User: The target is archaeal DNA-directed RNA polymerase subunit Rpo11.

Target sequence: MPVKVLKNEGRELRLRISGESHTTLQLFRSRLNESKDVEYANYFQNHPDLDEPELYIRASEGKSAEKVFKRLCSDISKELSKLKL

Starting minibinder: SDIEESFQKVREPAEKIAKKVAKKVGRKFDKFDLANPEPEEIDLEPIDPEGDYEEALEEAIENGEDEVEFVVKSEDGNSYLVLRFIFSSLN

Here is the predicted structure of the unmutated complex.
Amino acid sequence: MPVKVLKNEGRELRLRISGESHTTLQLFRSRLNESKDVEYANYFQNHPDLDEPELYIRASEGKSAEKVFKRLCSDISKELSKLKL
Amino acid sequence: SDIEESFQKVREPAEKIAKKVAKKVGRKFDKFDLANPEPEEIDLEPIDPEGDYEEALEEAIENGEDEVEFVVKSEDGNSYLVLRFIFSSLN
């Protein structure tokens, strides 16, 4: 599923993430808003007839939204990789 | 892009888990999700990451459940992750 970068400017990152469920995007939103490096994060669906939700991140002052997002992906990847199924 | 590659680090292991479960179950999935637990789900006993999920999965399938959830505690013990498998009914 493609991920399209709509905005990547220092503290701000906006992504369009095709084919992902709202529950997965809610996971990202929740984890991001718990982080001290994130001032605000949320997800949106701009076209109710299309399944193309967007994820928005505003990092805290002096922090990079891109780096915060990459770290979260790595953390979740590690959690999943430990599962023995 | 670097962003897309980072997100694929989440999708790849999730897809591997989903494929293993589908093969073990022998049933079609409607959906496989990663989620935060709801407050009620936090009361569930989390499965050890190295625990035997196969027995729990087999038991849920034998009971004919439409949905199976595993709550997994993070490495540091402070966060939870839900693996949610939603099966096709009436096949």

Advisor: All structures and binding effects here are computational predictions, not experimental measurements.

User: What does p.Phe7Trp + p.Arg11Leu + p.Leu34Asn do to the binder?

Advisor: Predicted binding is weaker, so the starting design remains the reference. In the first helix, Trp7 still reaches the hydrophobic patch around target Phe28 and Phe69, but Leu11 cannot keep arginine's salt bridge to target Glu20. Strand residue 34 loses its backbone hydrogen bonds to target Thr24, and the binder shifts. Any of these changes could contribute.

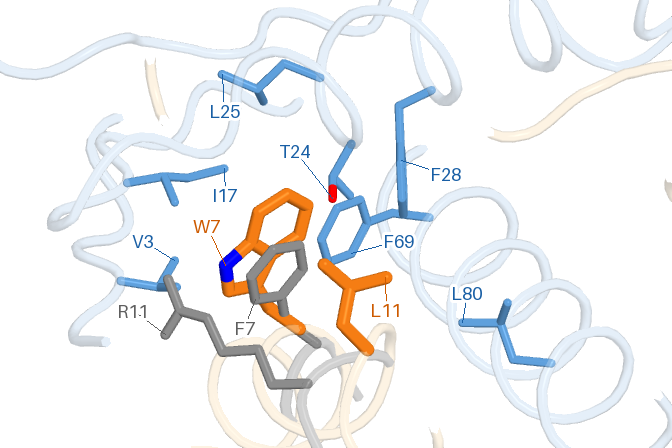
Binder p.Phe7Trp and p.Arg11Leu near target Phe28, Phe69 and Leu80, with old side chains gray, new ones orange and target residues blue. In every panel, a dashed line is a polar contact in that particular model; some don't hold up in repeat predictions, and the text doesn't count them.

User: What about p.Asp2Ser + p.Val21Pro?

Advisor: This is a far poorer predicted binder, with no reliable placement on the target. Serine removes Asp2's salt bridge to target Lys70. Val21 only grazes the target, but a proline there may disrupt the binder's first helix.

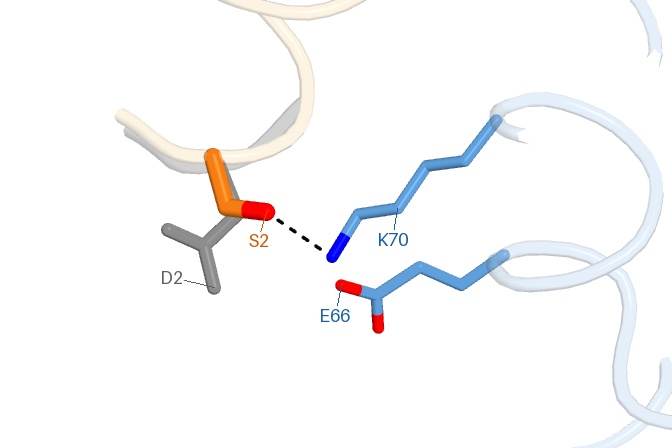
Binder p.Asp2Ser beside target Glu66 and Lys70.

User: How does p.Phe7Lys + p.Pro49Ala + p.Glu75Arg fare?

Advisor: It is predicted to bind much worse, and its position is uncertain. Lysine puts a charge where Phe7 meets a largely hydrophobic surface, while arginine reverses the charge that pairs with target Lys82. Both plausibly hurt, as might replacing loop residue Pro49, which also touches that lysine.

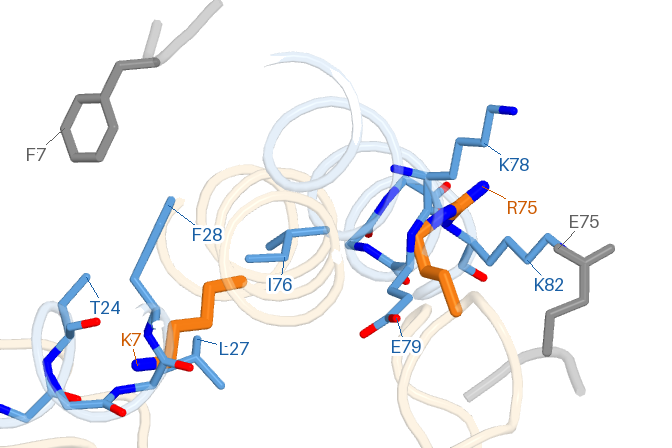
Binder p.Phe7Lys and p.Glu75Arg, overlaid on the reference pose, with target Phe28, Glu79 and Lys82.

User: And p.Ser6Ile + p.Pro13Ile + p.Pro49Leu?

Advisor: The combination is computed to be unfavorable, with no dependable bound arrangement. In the reference, these binder positions lie against target Cys73, Leu80 and Lys82, respectively. The bulkier replacements may crowd the interface, though that is only an inference.

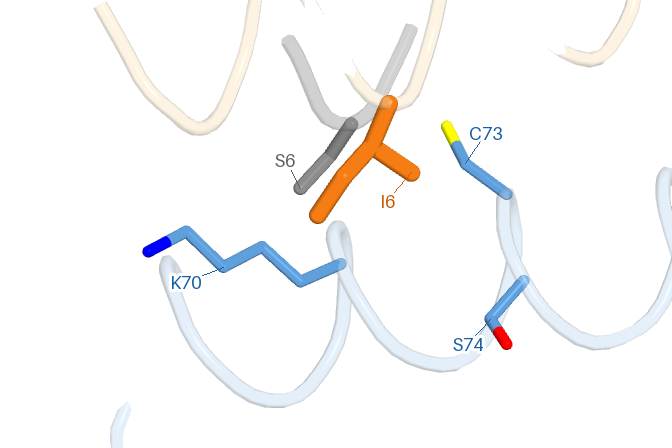
Binder p.Ser6Ile near target Lys70, Cys73 and Ser74.

User: What happens with p.Pro13Tyr + p.Lys20Ser?

Advisor: Predicted binding is essentially unchanged, and the reference stays. Tyr13 keeps proline's contact with target Leu80 and also reaches Ser77 and Ser81. Ser20, further along the same binder helix, hydrogen-bonds to the backbone of target Leu85 just as lysine does. The broader contact brings no net benefit.

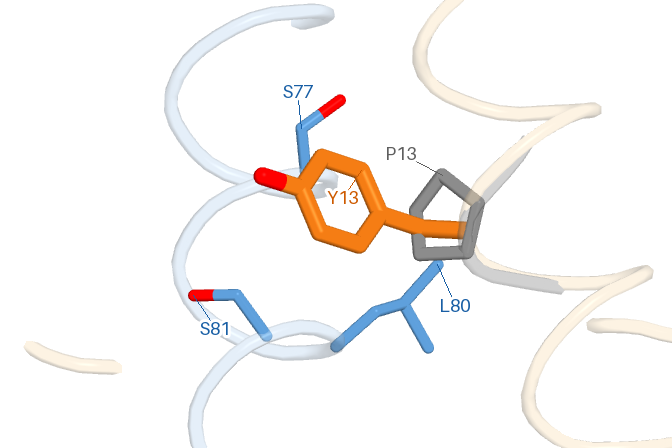
Binder p.Pro13Tyr with target Ser77, Leu80 and Ser81.

User: What is the effect of p.Ile3Leu + p.Leu34Ile + p.Glu38Tyr?

Advisor: Predicted binding is stronger, and this mutant becomes the reference, carrying all three mutations forward. Leu3 stays against target Leu13, Glu66 and Phe69, trading Val5 and Leu15 for Lys70. Ile34 keeps a backbone hydrogen bond to target Thr24 and adds contact with Leu27. Loop position 38, previously without a lasting contact, now sets a tyrosine against target Thr23. Better nonpolar packing is a plausible explanation, but no single mutation can take the credit.

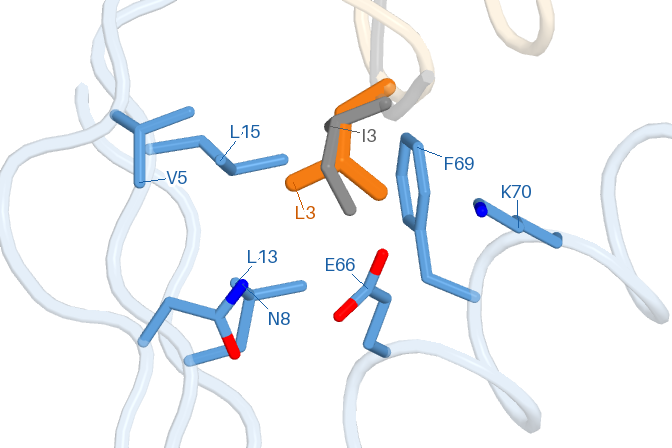
Binder p.Ile3Leu among target Leu13, Leu15, Glu66, Phe69 and Lys70.

User: How does p.Glu4Leu + p.Ser74Thr compare?

Advisor: It is a poorer predicted binder. Leu4 touches target Pro2 and Val3 as glutamate does, and loop position 74 remains marginal to the interface. Nearby, binder Gln8 and Glu75 lose hydrogen bonds to target Met1 and Glu79, so the cost may be indirect.

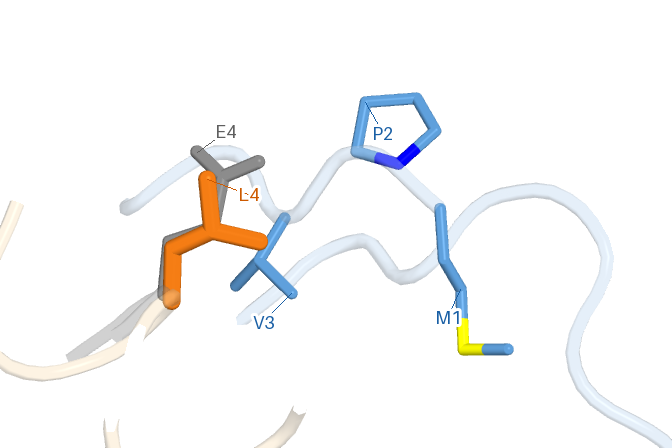
Binder p.Glu4Leu beside target Met1, Pro2 and Val3.

User: What about p.Leu3Thr + p.Phe32His + p.Ile34Val?

Advisor: Predicted binding is much weaker, and the model cannot settle on a pose. In the reference, Leu3 meets target Leu13 and Phe69, while strand residues Phe32 and Ile34 both touch target Leu80. Each replacement is smaller or more polar, probably eroding hydrophobic contact at both sites.

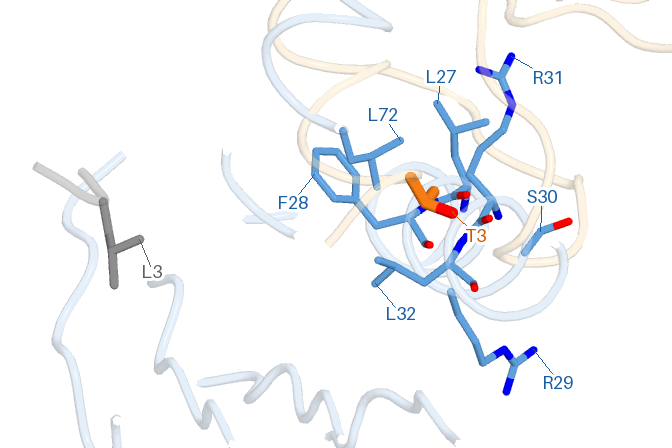
Binder p.Leu3Thr, overlaid on the reference pose, with target Leu27, Phe28 and Arg31.

User: And p.Phe7Pro + p.Glu75Gln?

Advisor: This pair is computed to be strongly unfavorable, leaving the docking uncertain. Proline removes the ring that contacts target Val3, Ile17, Phe28 and Phe69, and may distort the binder's helix. Neutral Gln75 cannot form a salt bridge with target Lys82.

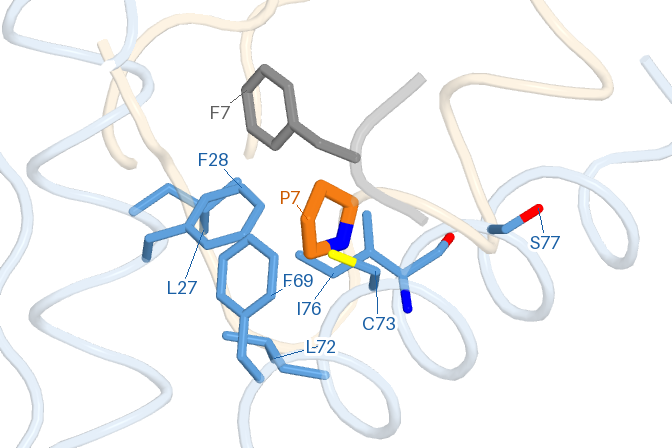
Binder p.Phe7Pro, superimposed on the reference pose, with target Phe28, Phe69 and Cys73.

User: What does p.Val72Asn + p.Glu75Gln do?

Advisor: The mutant is predicted to bind far worse. Gln75 only brushes target Lys82, losing the salt bridge and a backbone hydrogen bond to target Glu79. Strand residue Asn72 makes more contact with target Leu83 than valine does, but a polar amide probably suits that leucine poorly. Binder Ile34 also loses its hold on target Thr24 and Leu80.

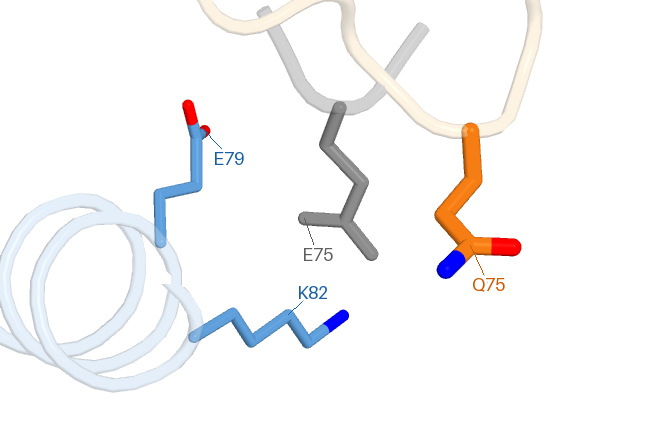
Binder p.Glu75Gln near target Glu79 and Lys82.

User: How about p.Leu3Asn + p.Asn36Met?

Advisor: Predicted binding is far weaker. Asn3 hydrogen-bonds to target Glu66 but loses Leu13 and Lys70. In the binder's loop, Met36 extends its contact from target Leu27 to Gln26 and Ser30. These gains may not repay the cost of placing a polar group in the hydrophobic site at position 3.

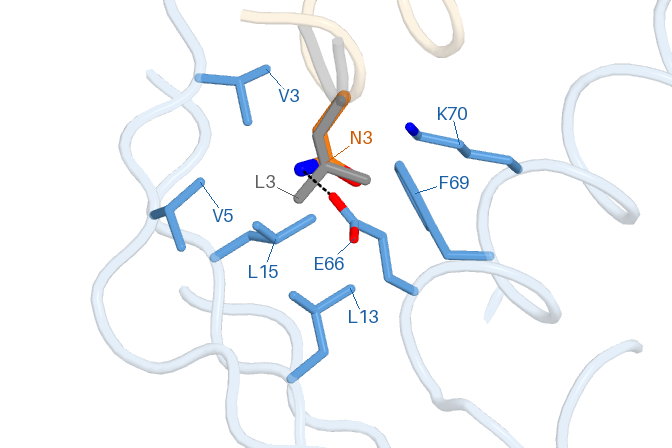
Binder p.Leu3Asn among target Leu13, Leu15, Glu66 and Phe69.

User: What happens with p.Leu3Tyr + p.Gly51Ala?

Advisor: This is a much poorer predicted binder. Tyr3 reaches further than leucine, adding target Val3, Val5 and Leu15 and hydrogen-bonding to Asn8 and Glu66. Ala51, like glycine, only skims the target's tail. The contacts do not explain the loss, although a crowded ring or a strained loop could.

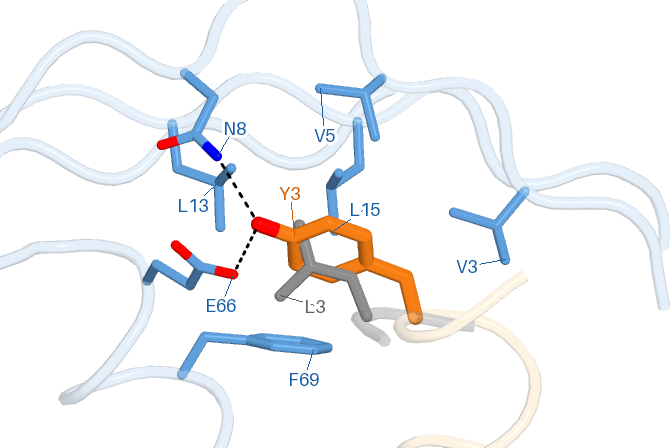
Binder p.Leu3Tyr with target Val5, Asn8, Leu13, Glu66 and Phe69.

User: And p.Asp2Ser + p.Phe7Leu + p.Asn36Phe?

Advisor: It is predicted to bind worse. Ser2 replaces the salt bridge to target Lys70 with a hydrogen bond. Leu7 keeps target Met1 and Phe28 but loses Val3, Ile17, Glu20 and Phe69, suggesting that it underfills the site. Phe36 hardly engages target Leu27 despite its size.

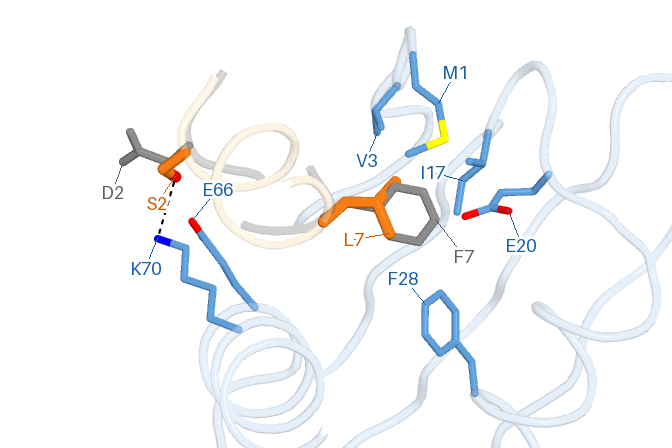
Binder p.Phe7Leu and p.Asp2Ser with target Ile17, Phe28, Glu66 and Lys70.

User: What does p.Arg11Leu + p.Asp33Glu give?

Advisor: The result is a better predicted binder and the new reference, with both mutations kept. Asp33 has no persistent contact in the previous reference, whereas Glu33 hydrogen-bonds to target Ser21 and rests against Thr23, perhaps thanks to its longer reach. Leu11 gives up the salt bridge to target Glu20 and makes little contact, so that bridge appears dispensable here. Binder Ala14 and Tyr53 also gain contacts with the target's tail. Because p.Arg11Leu appears in the unfavorable first mutant too, its own contribution is unclear.

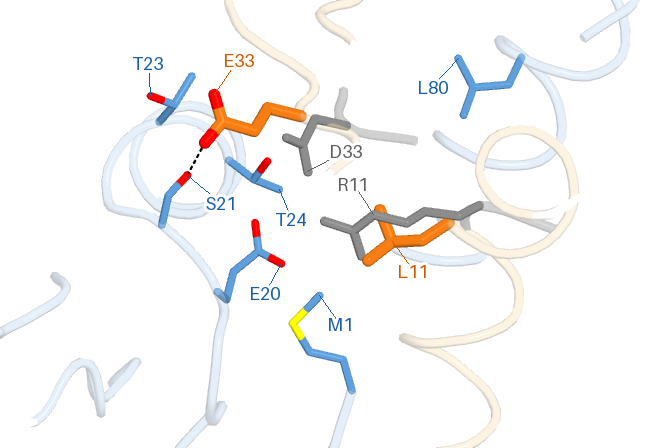
Binder p.Asp33Glu and p.Arg11Leu near target Glu20, Ser21 and Thr23.

User: How does p.Gln8Met + p.Val21Ile fare?

Advisor: Predicted binding is much weaker. Methionine cannot keep Gln8's hydrogen bond to the backbone of target Met1, and helix position 21 stays off the target with either residue. Binder Ala14 loses target Leu85, and Tyr53 loses its hydrogen bond to target Leu83. The missing polar contacts may be responsible.

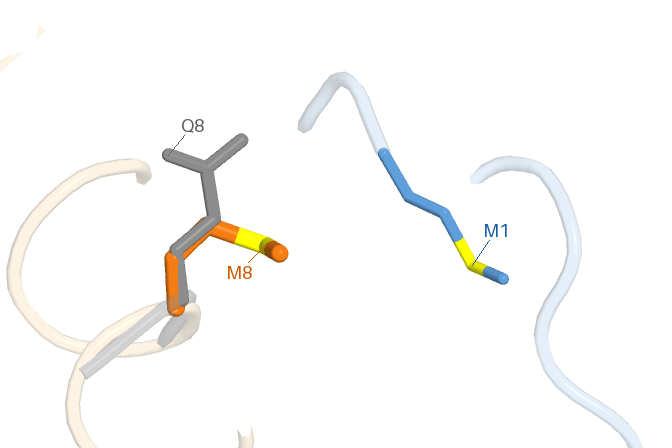
Binder p.Gln8Met beside target Met1.

User: What about p.Gln8Met + p.Val21Ile + p.Ser89Pro?

Advisor: This is also computed to be unfavorable against the reference, though less severely. Met8 again lacks the hydrogen bond to target Met1. Adding Pro89 softens the loss, but this loop position makes no lasting target contact before or after, so the reason is unclear.

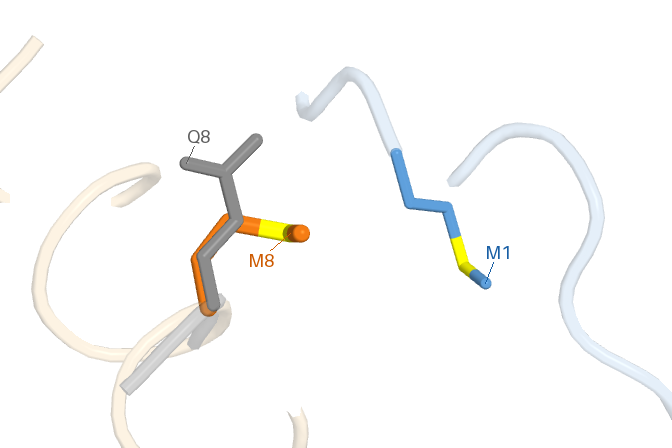
Binder p.Gln8Met with target Met1.

User: And p.Glu69Tyr + p.Phe70Leu + p.Ser79Asn?

Advisor: It is predicted to bind much worse. Loop residue Asn79 gains contact with target Arg31, while strand positions 69 and 70 remain away from the target. Binder Asn36 and Tyr53 lose hydrogen bonds to target Ser30 and Leu83, suggesting that the mutations may disturb how the fold presents its binding surface.

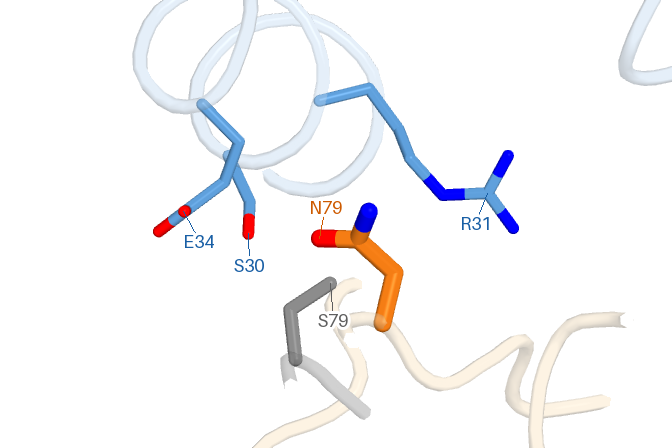
Binder p.Ser79Asn near target Ser30, Arg31 and Glu34, with the reference binder overlaid on the new pose.

User: Which design is best overall, and what does this target want?

Advisor: The best carries p.Ile3Leu + p.Arg11Leu + p.Asp33Glu + p.Leu34Ile + p.Glu38Tyr. It is predicted to bind far better than the starting design, with a confidently modelled interface.

Final sequence: SDLEESFQKVLEPAEKIAKKVAKKVGRKFDKFEIANPYPEEIDLEPIDPEGDYEEALEEAIENGEDEVEFVVKSEDGNSYLVLRFIFSSLN

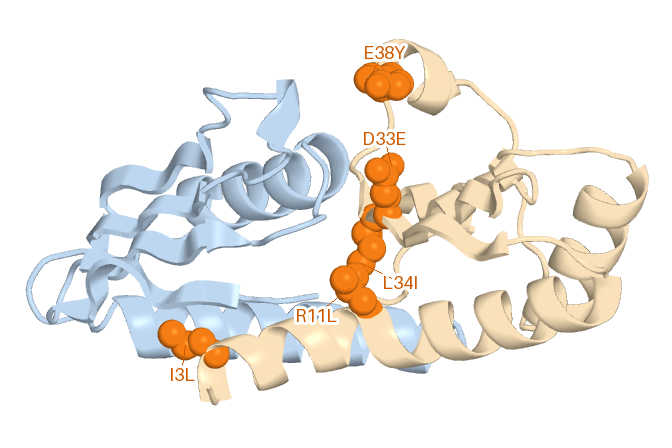
The whole final complex, with the target pale blue, the binder pale orange and side chains that differ from the start as orange spheres.

The predictions favor a binder helix that lays hydrophobic side chains along the target: a medium aliphatic Leu3 against target Leu13 and Phe69, Phe7 against Val3, Ile17, Phe28 and Phe69, and Val10 against Cys73 and Ile76. Every mutant replacing Phe7 is a poorer predicted binder, as is every one with threonine, asparagine or tyrosine at position 3.

On the binder's first strand, they favor Glu33 reaching target Ser21 and a hydrophobic Ile34 beside target Leu27, with its backbone hydrogen bond to Thr24. At the edges, they favor Asp2 pairing with target Lys70, Gln8 bonding to the backbone of target Met1, and acidic Glu75 near target Lys82, although that salt bridge comes and goes. Binder Val72 and Tyr53 hold the target's tail from Leu83 to Leu85.

The predictions argue against polar or charged groups at the hydrophobic anchors, new prolines within the first helix, and bulk added merely to increase contact. Since every mutant combines several mutations, these preferences are inferences from the overall pattern.